# Fitting a minibinder to a bacterial TPR domain

The target is a cytochrome c-type biogenesis protein H TPR domain-containing protein from Bacteria candidate phyla, and the sequence may be just one domain of it.

Target sequence: MDKEIQRLYDEALQQYEKGELEDSIENFKKVLDACPGYPDVHNALGLAYSVAGNNKEAIESFKRACELNPNYIEAYLNMAIIYNEQCQFEDAIEAFKRAAALETREKGFSPQLRAQLAQTYAQLGDTYYELQEYRKARDEYERAINLVHDFLDIKLKLARTYLQLTDSRRAEKLLLDILQHNPKYLEARTTLGLCYYQKKKFDRAKKEWQEVLSTDPANIKAKSYLHMLREKKK

Starting binder, 72 residues: SEEEIKRRYRRRLKELKIRFQEKIARTKDSETRIELQKFLQVYSALGAFLIKIGYFKKLEYLFSLIERRIAS

The site is mostly helical, mixing nonpolar target residues such as I81, F89, I93 and F96 with polar ones such as N84, E85 and Q116. The binder meets it mainly through helix 2, with further contacts from a loop and helix 3.

Nothing here is measured in a lab: structures and outcomes alike are computed predictions. Each variant is made from, and compared with, the best binder so far, called the working design. Mutations are always in the binder, and the residues they contact are the target's.

## Variant 1

What does K38R/F49H do in helix 2?

Result: The ranking barely moves, so the starting binder remains the working design. R38 keeps lysine's packing on target F89 and L124 and adds salt bridges to E90 and E140, but approaches the like-charged R143. H49 retains target F96, A100 and E103 while losing L77 and A99. Gains and losses may cancel.

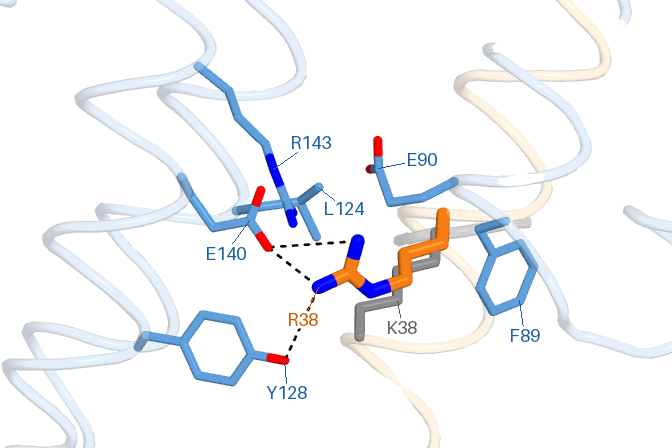
K38R near target F89, E90, E140 and R143, with the old side chain gray, the new one orange and target residues blue. The close-ups each come from a single predicted structure, whose polar contacts are dashed; the discussion ignores those that don't recur across predictions.

## Variant 2

How does S44N/L46P/I53E fare?

Result: It ranks far lower and is dropped. In the working design, the backbone of S44 hydrogen-bonds to target Q116, L46 rests against A80, I81 and F96, and I53 touches E103. The variant has no reliable modelled placement. Proline may disrupt helix 2, and glutamate could repel target E103.

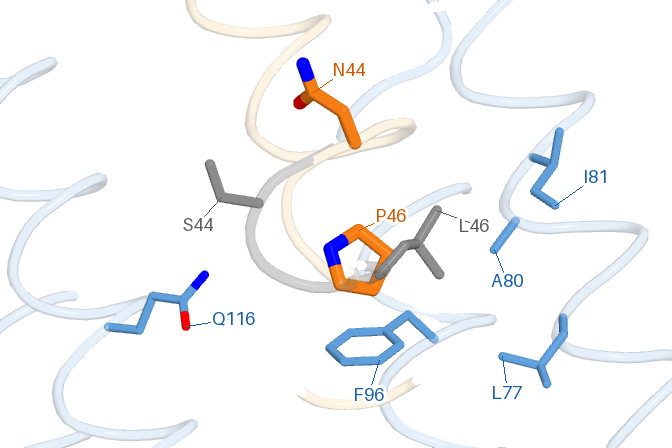
L46P and S44N laid onto the earlier design's pose, near target I81, F96 and Q116.

## Variant 3

What follows from Y43L/S44L/Y61V?

Result: Predicted binding is much weaker, and the mutations are discarded. L43 cannot make tyrosine's hydrogen bond to target E85, and binder R69 loses its salt bridge there too. L44 only grazes target L113, Q116 and T120, while V61 in helix 3 loses a faint contact with I81. Loosening around target E85 may contribute.

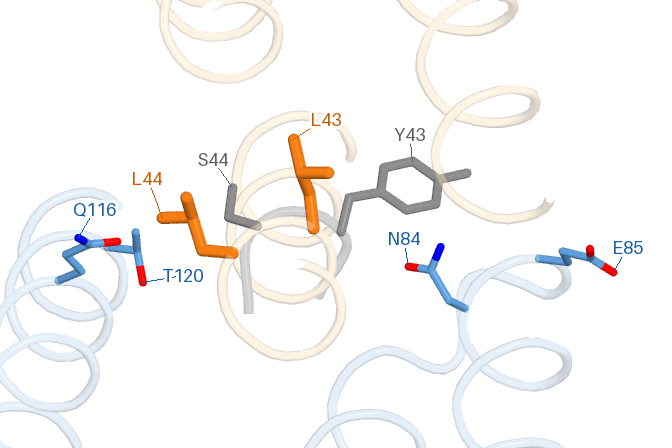
S44L and Y43L beside target N84, E85, Q116 and T120.

## Variant 4

How does K38L/S44Y compare?

Result: This pair ranks far lower and is set aside. L38 still meets target F89 and L124, but Y44 finds no stable partner, and binder S30 and I34 lose target L131 and Y128. Every larger residue tried at 44 accompanies a steep fall, suggesting limited room, though none is tested alone.

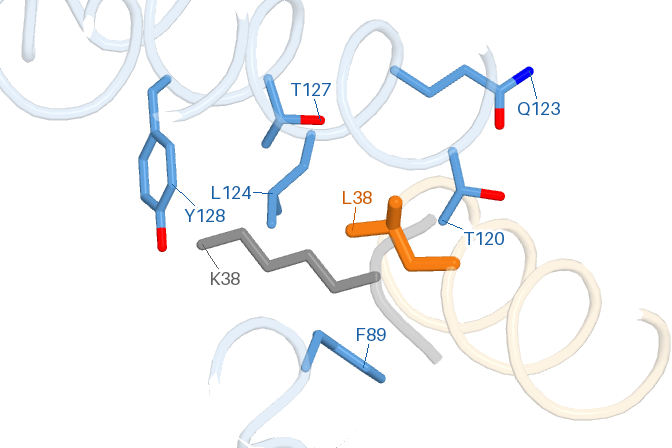
K38L among target F89, L124, T127 and Y128.

## Variant 5

What happens with F39H/L50M?

Result: Predicted binding is stronger, and this becomes the working design. F39 lay against target N84, C87 and F89. Histidine keeps a ring against N84 and F89 and adds hydrogen bonds to N84, including its backbone. M50 packs against target I81, whereas leucine only brushed L77. Either change could supply the gain.

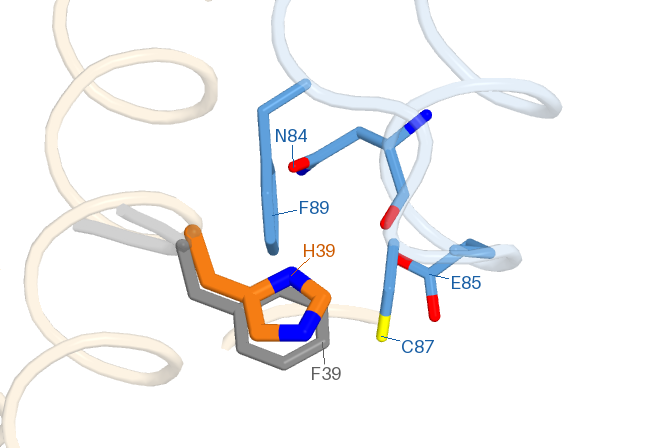
F39H next to target N84, E85, C87 and F89.

## Variant 6

Where does Y43R/L46Y/L65F land?

Result: It ranks far below the working design and is not kept. Binder Y43 and L65 both contacted target E85, and L46 sat against A80, I81 and F96. No dependable binding arrangement emerges, so new contacts cannot be read. Crowding by tyrosine at 46 is one possibility.

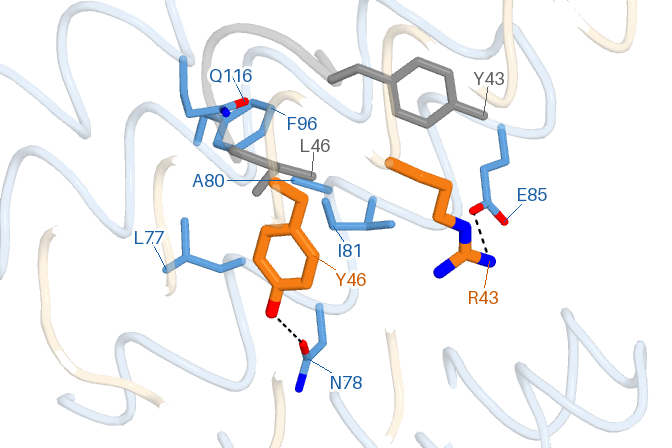
L46Y and Y43R with target A80, I81, E85 and F96.

## Variant 7

What is the effect of Q37E/K38M/H39Y?

Result: Much weaker predicted binding leaves the working design unchanged. Q37 hydrogen-bonded to target T127 and the backbone of Q123, but E37, lacking an amide donor, hardly reaches Q123. M38 adds target T127 to its packing. Y39 trades the hydrogen bonds to target N84 for one to E85's backbone. The lost polar contacts may outweigh the added packing.

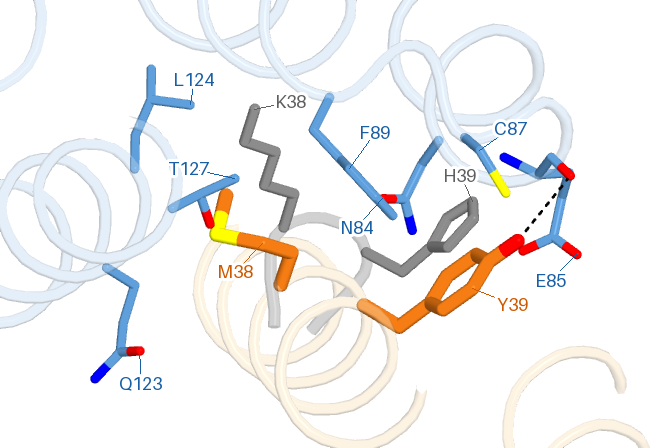
H39Y and K38M near target N84, E85, F89, L124 and T127.

## Variant 8

What comes of Q41M/Y55M?

Result: The ranking is about the same, and neither mutation is adopted. M41 keeps glutamine's packing on target I93, L117, T120 and Y121 without its hydrogen bond to T120, which therefore seems dispensable. In the loop, M55 covers target E74 and L77 as tyrosine did.

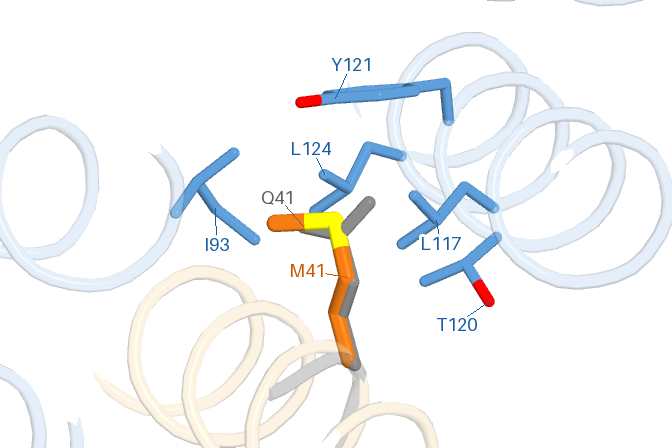
Q41M among target I93, L117, T120 and Y121.

## Variant 9

How does the binder respond to Q37V/Y43R/A48L?

Result: It ranks far lower, so the variant is dropped. V37 touches target Q123 and L124 but cannot make glutamine's hydrogen bonds. R43 bonds to target N84 instead of E85, while binder H39 loses a hydrogen bond to N84. L48, like alanine, only skims target Q116. The disturbed polar network is a plausible cause.

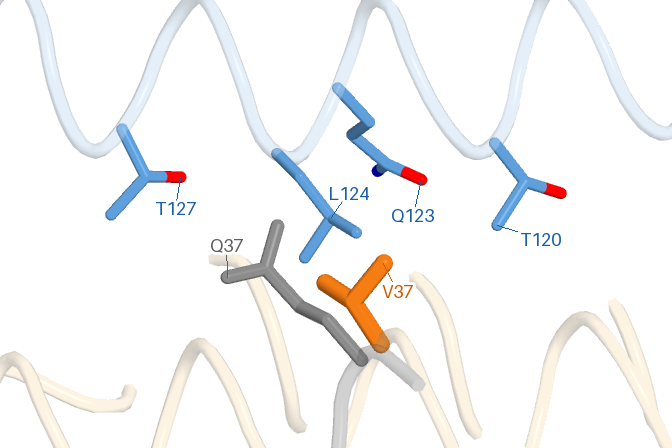
Q37V facing target T120, Q123, L124 and T127.

## Variant 10

What does Q41M/A45L/F49L change?

Result: The variant ranks higher, and all three mutations enter the working design. A45 touched only target F96, whereas leucine also reaches Q116, L117 and T120. L49 keeps target F96, A99, A100 and E103 but loses L77. M41 packs against target I93, T120 and Y121, giving up L117 and the hydrogen bond. Binder S44 also loses its backbone bond to Q116. Better filling at 45 is a likely explanation, though it is not isolated.

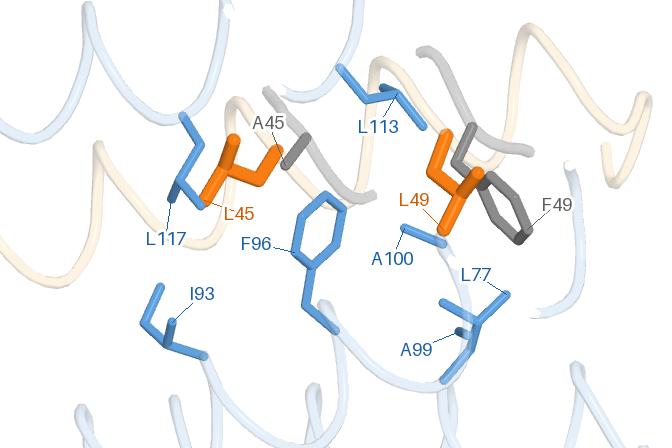
F49L and A45L around target F96, A99, A100 and L117.

## Variant 11

What results from R33K/A48T/Y55M?

Result: Predicted binding is essentially unchanged, and the working design stands. K33 exchanges arginine's salt bridge to target E130 for packing on T127. T48 improves on alanine's faint contact by hydrogen-bonding to target Q116 and touching L113. M55 again preserves contact with target E74 and L77.

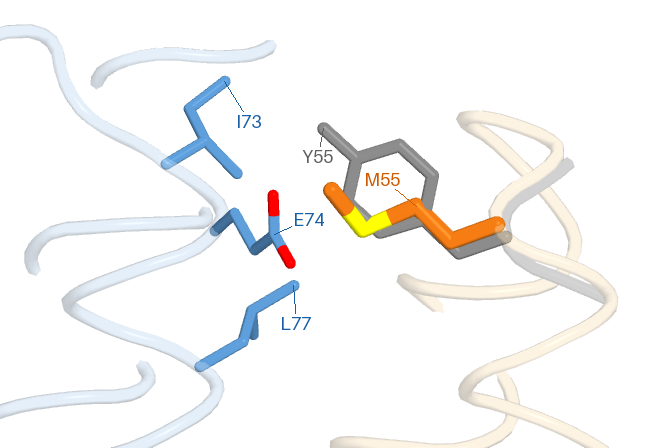
Y55M beside target I73, E74 and L77.

## Variant 12

How does Q21E/L46Y/Y55W rank?

Result: It falls far lower and is discarded. In helix 1, E21 loses a marginal contact with target Q123. W55 adds target I73. Y46 keeps leucine's partners and hydrogen-bonds to the backbones of target A80 and A92, yet binder I34, Q37 and L45 each lose a contact. The larger ring may displace helix 2.

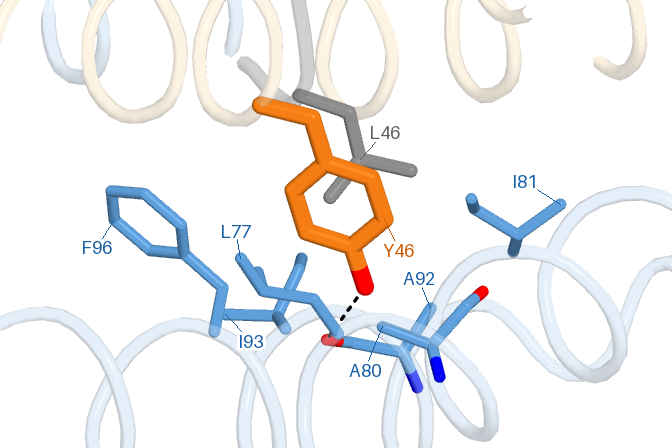
L46Y among target A80, I81, A92 and F96.

## Variant 13

What happens under R33K/Y43F?

Result: The two designs rank about level, so nothing is carried forward. K33 leaves target E130 for T127 and L131. F43 lacks the hydroxyl that bonded to target E85 and makes only glancing contact. Neither lost bond appears essential. Since leucine and arginine at 43 occur only in much lower-ranked variants, the ring may matter more.

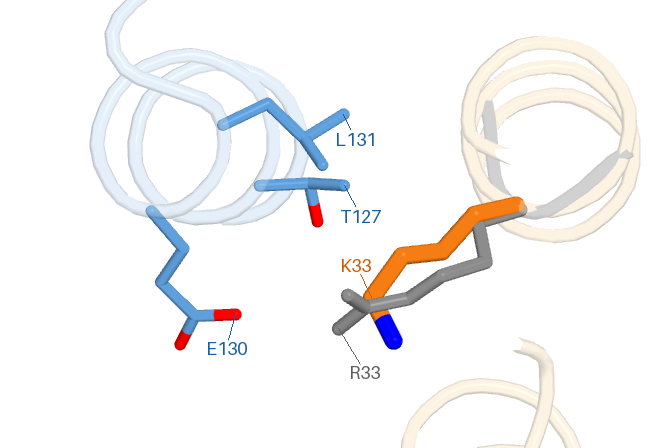
R33K near target T127, E130 and L131.

## Variant 14

What does K38R/L49M bring?

Result: Predicted binding is weaker, and the pair is not kept. R38 gains a salt bridge to target E140 and a hydrogen bond to Y128, again near R143. M49 gains target L77 but loses A99, while binder L45 loses T120 and L46 loses F96. That thinner central packing may cost more than the new bonds return.

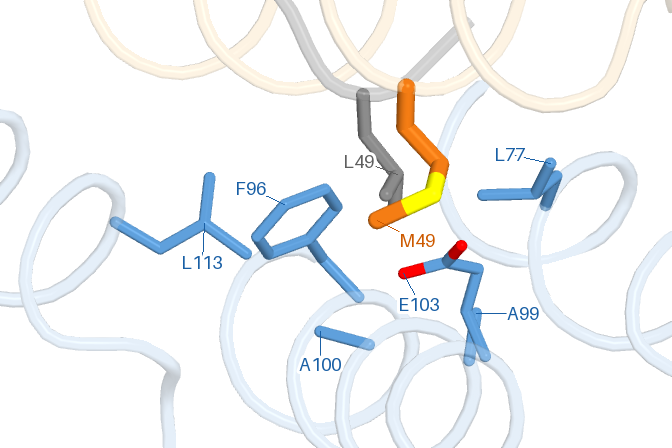
L49M with target L77, F96, A99, A100 and E103.

## Variant 15

How does K52R/K58R perform?

Result: There is no clear shift in rank, and both lysines stay. R52 preserves the salt bridge to target E103 and hydrogen bond to S110. In helix 3, R58 keeps target N78 and I81 but trades the E74 salt bridge for contacts with L47 and S50. Either positive side chain seems acceptable.

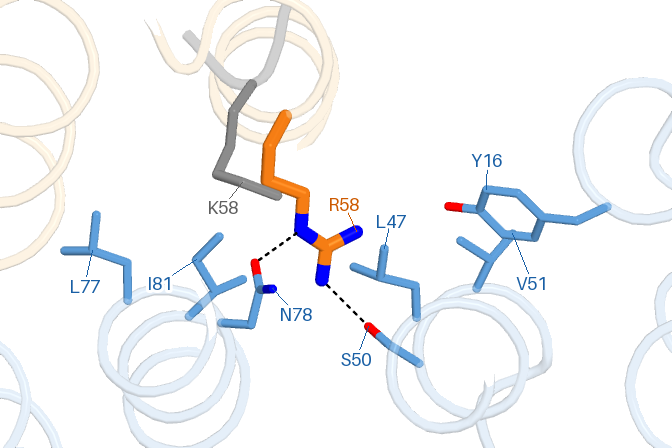
K58R near target L47, S50, N78 and I81.

## Variant 16

What is the outcome of M41K/L45V?

Result: Predicted binding is much weaker, so the working design stays. K41 abandons target I93, T120 and Y121 to hydrogen-bond with Q123, probably because its charge suits that largely nonpolar pocket poorly. V45 keeps target F96 and Q116 but loses L117 and T120. Binder R33 and K58 also lose their salt bridges.

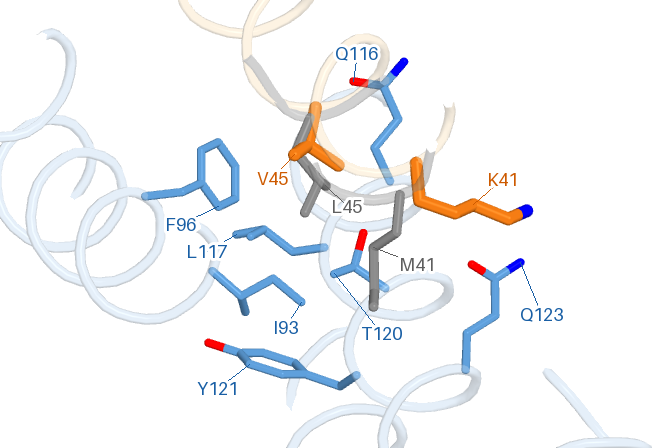
L45V and M41K near target I93, F96, L117, T120 and Q123.

## Variant 17

Where does M41E/Y55V/R69K leave the design?

Result: It ranks lower and is set aside. Of methionine's partners, E41 retains only target T120, again suggesting that charge fits badly here. The shorter V55 loses target E74 and scarcely reaches L77, and K69 fails to keep arginine's salt bridge to E85. All three losses could contribute.

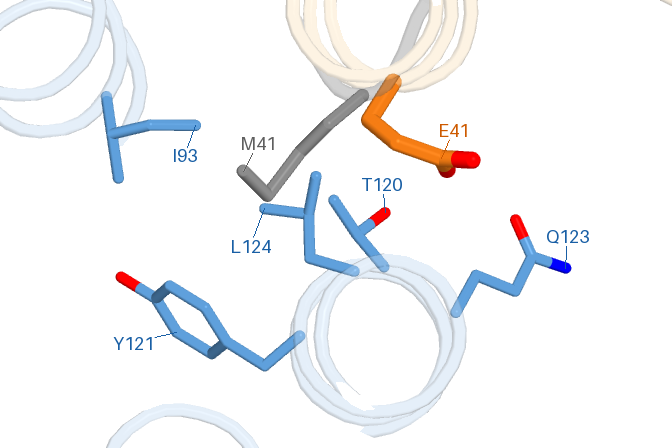
M41E facing target I93, T120 and Y121.

## Variant 18

What follows from M41Y/A48T/K52Y?

Result: Weaker predicted binding keeps these mutations out. Y41 holds target I93 and Y121 but swaps T120 for L124, and binder S30, R33 and I34 lose contacts, perhaps because the ring shifts the helix. T48 rests on target Q116. Y52 still touches target E103 and S110, without lysine's salt bridge or hydrogen bond.

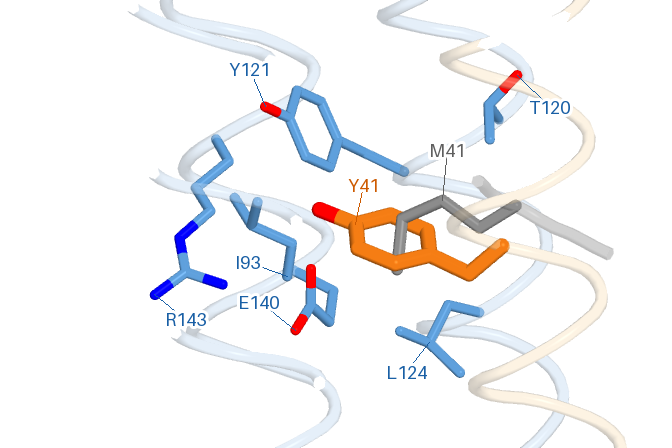
M41Y among target I93, T120, Y121 and L124.

## The final design

The best design overall is variant 10, carrying F39H/Q41M/A45L/F49L/L50M. It ranks higher than the start, and its interface is predicted with confidence.

Final sequence: SEEEIKRRYRRRLKELKIRFQEKIARTKDSETRIELQKHLMVYSLLGALMIKIGYFKKLEYLFSLIERRIAS

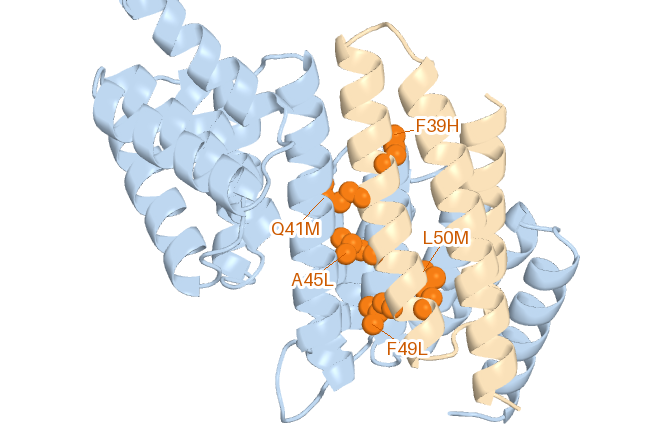
The final complex, with the target pale blue, the binder pale orange and side chains that differ from the start as orange spheres.

## What does this target want from a binder?

The predictions favor a helix with a medium-sized nonpolar center, though every variant combines mutations, so individual preferences are inferences. Binder M41 and V42 cover target I93, leucines at 45, 46 and 49 surround F96, and M50 meets L77 and I81.

Around that center, they favor hydrogen-bonding side chains: binder Q37 against target T127, and H39 against N84. They also favor keeping a small residue at 44, an aromatic at 43, and positive residues at 38, 52, 58 and 69, the last three pairing with target E103, E74 and E85. Binder positions 33, 48 and 55 tolerate some substitutions.

The modelled outcomes argue against proline or tyrosine at 46, charge or a bulky ring at 41, larger residues at 44, and glutamate or valine at 37. An added hydrogen bond or salt bridge does not reliably strengthen predicted binding, especially when packing elsewhere is lost.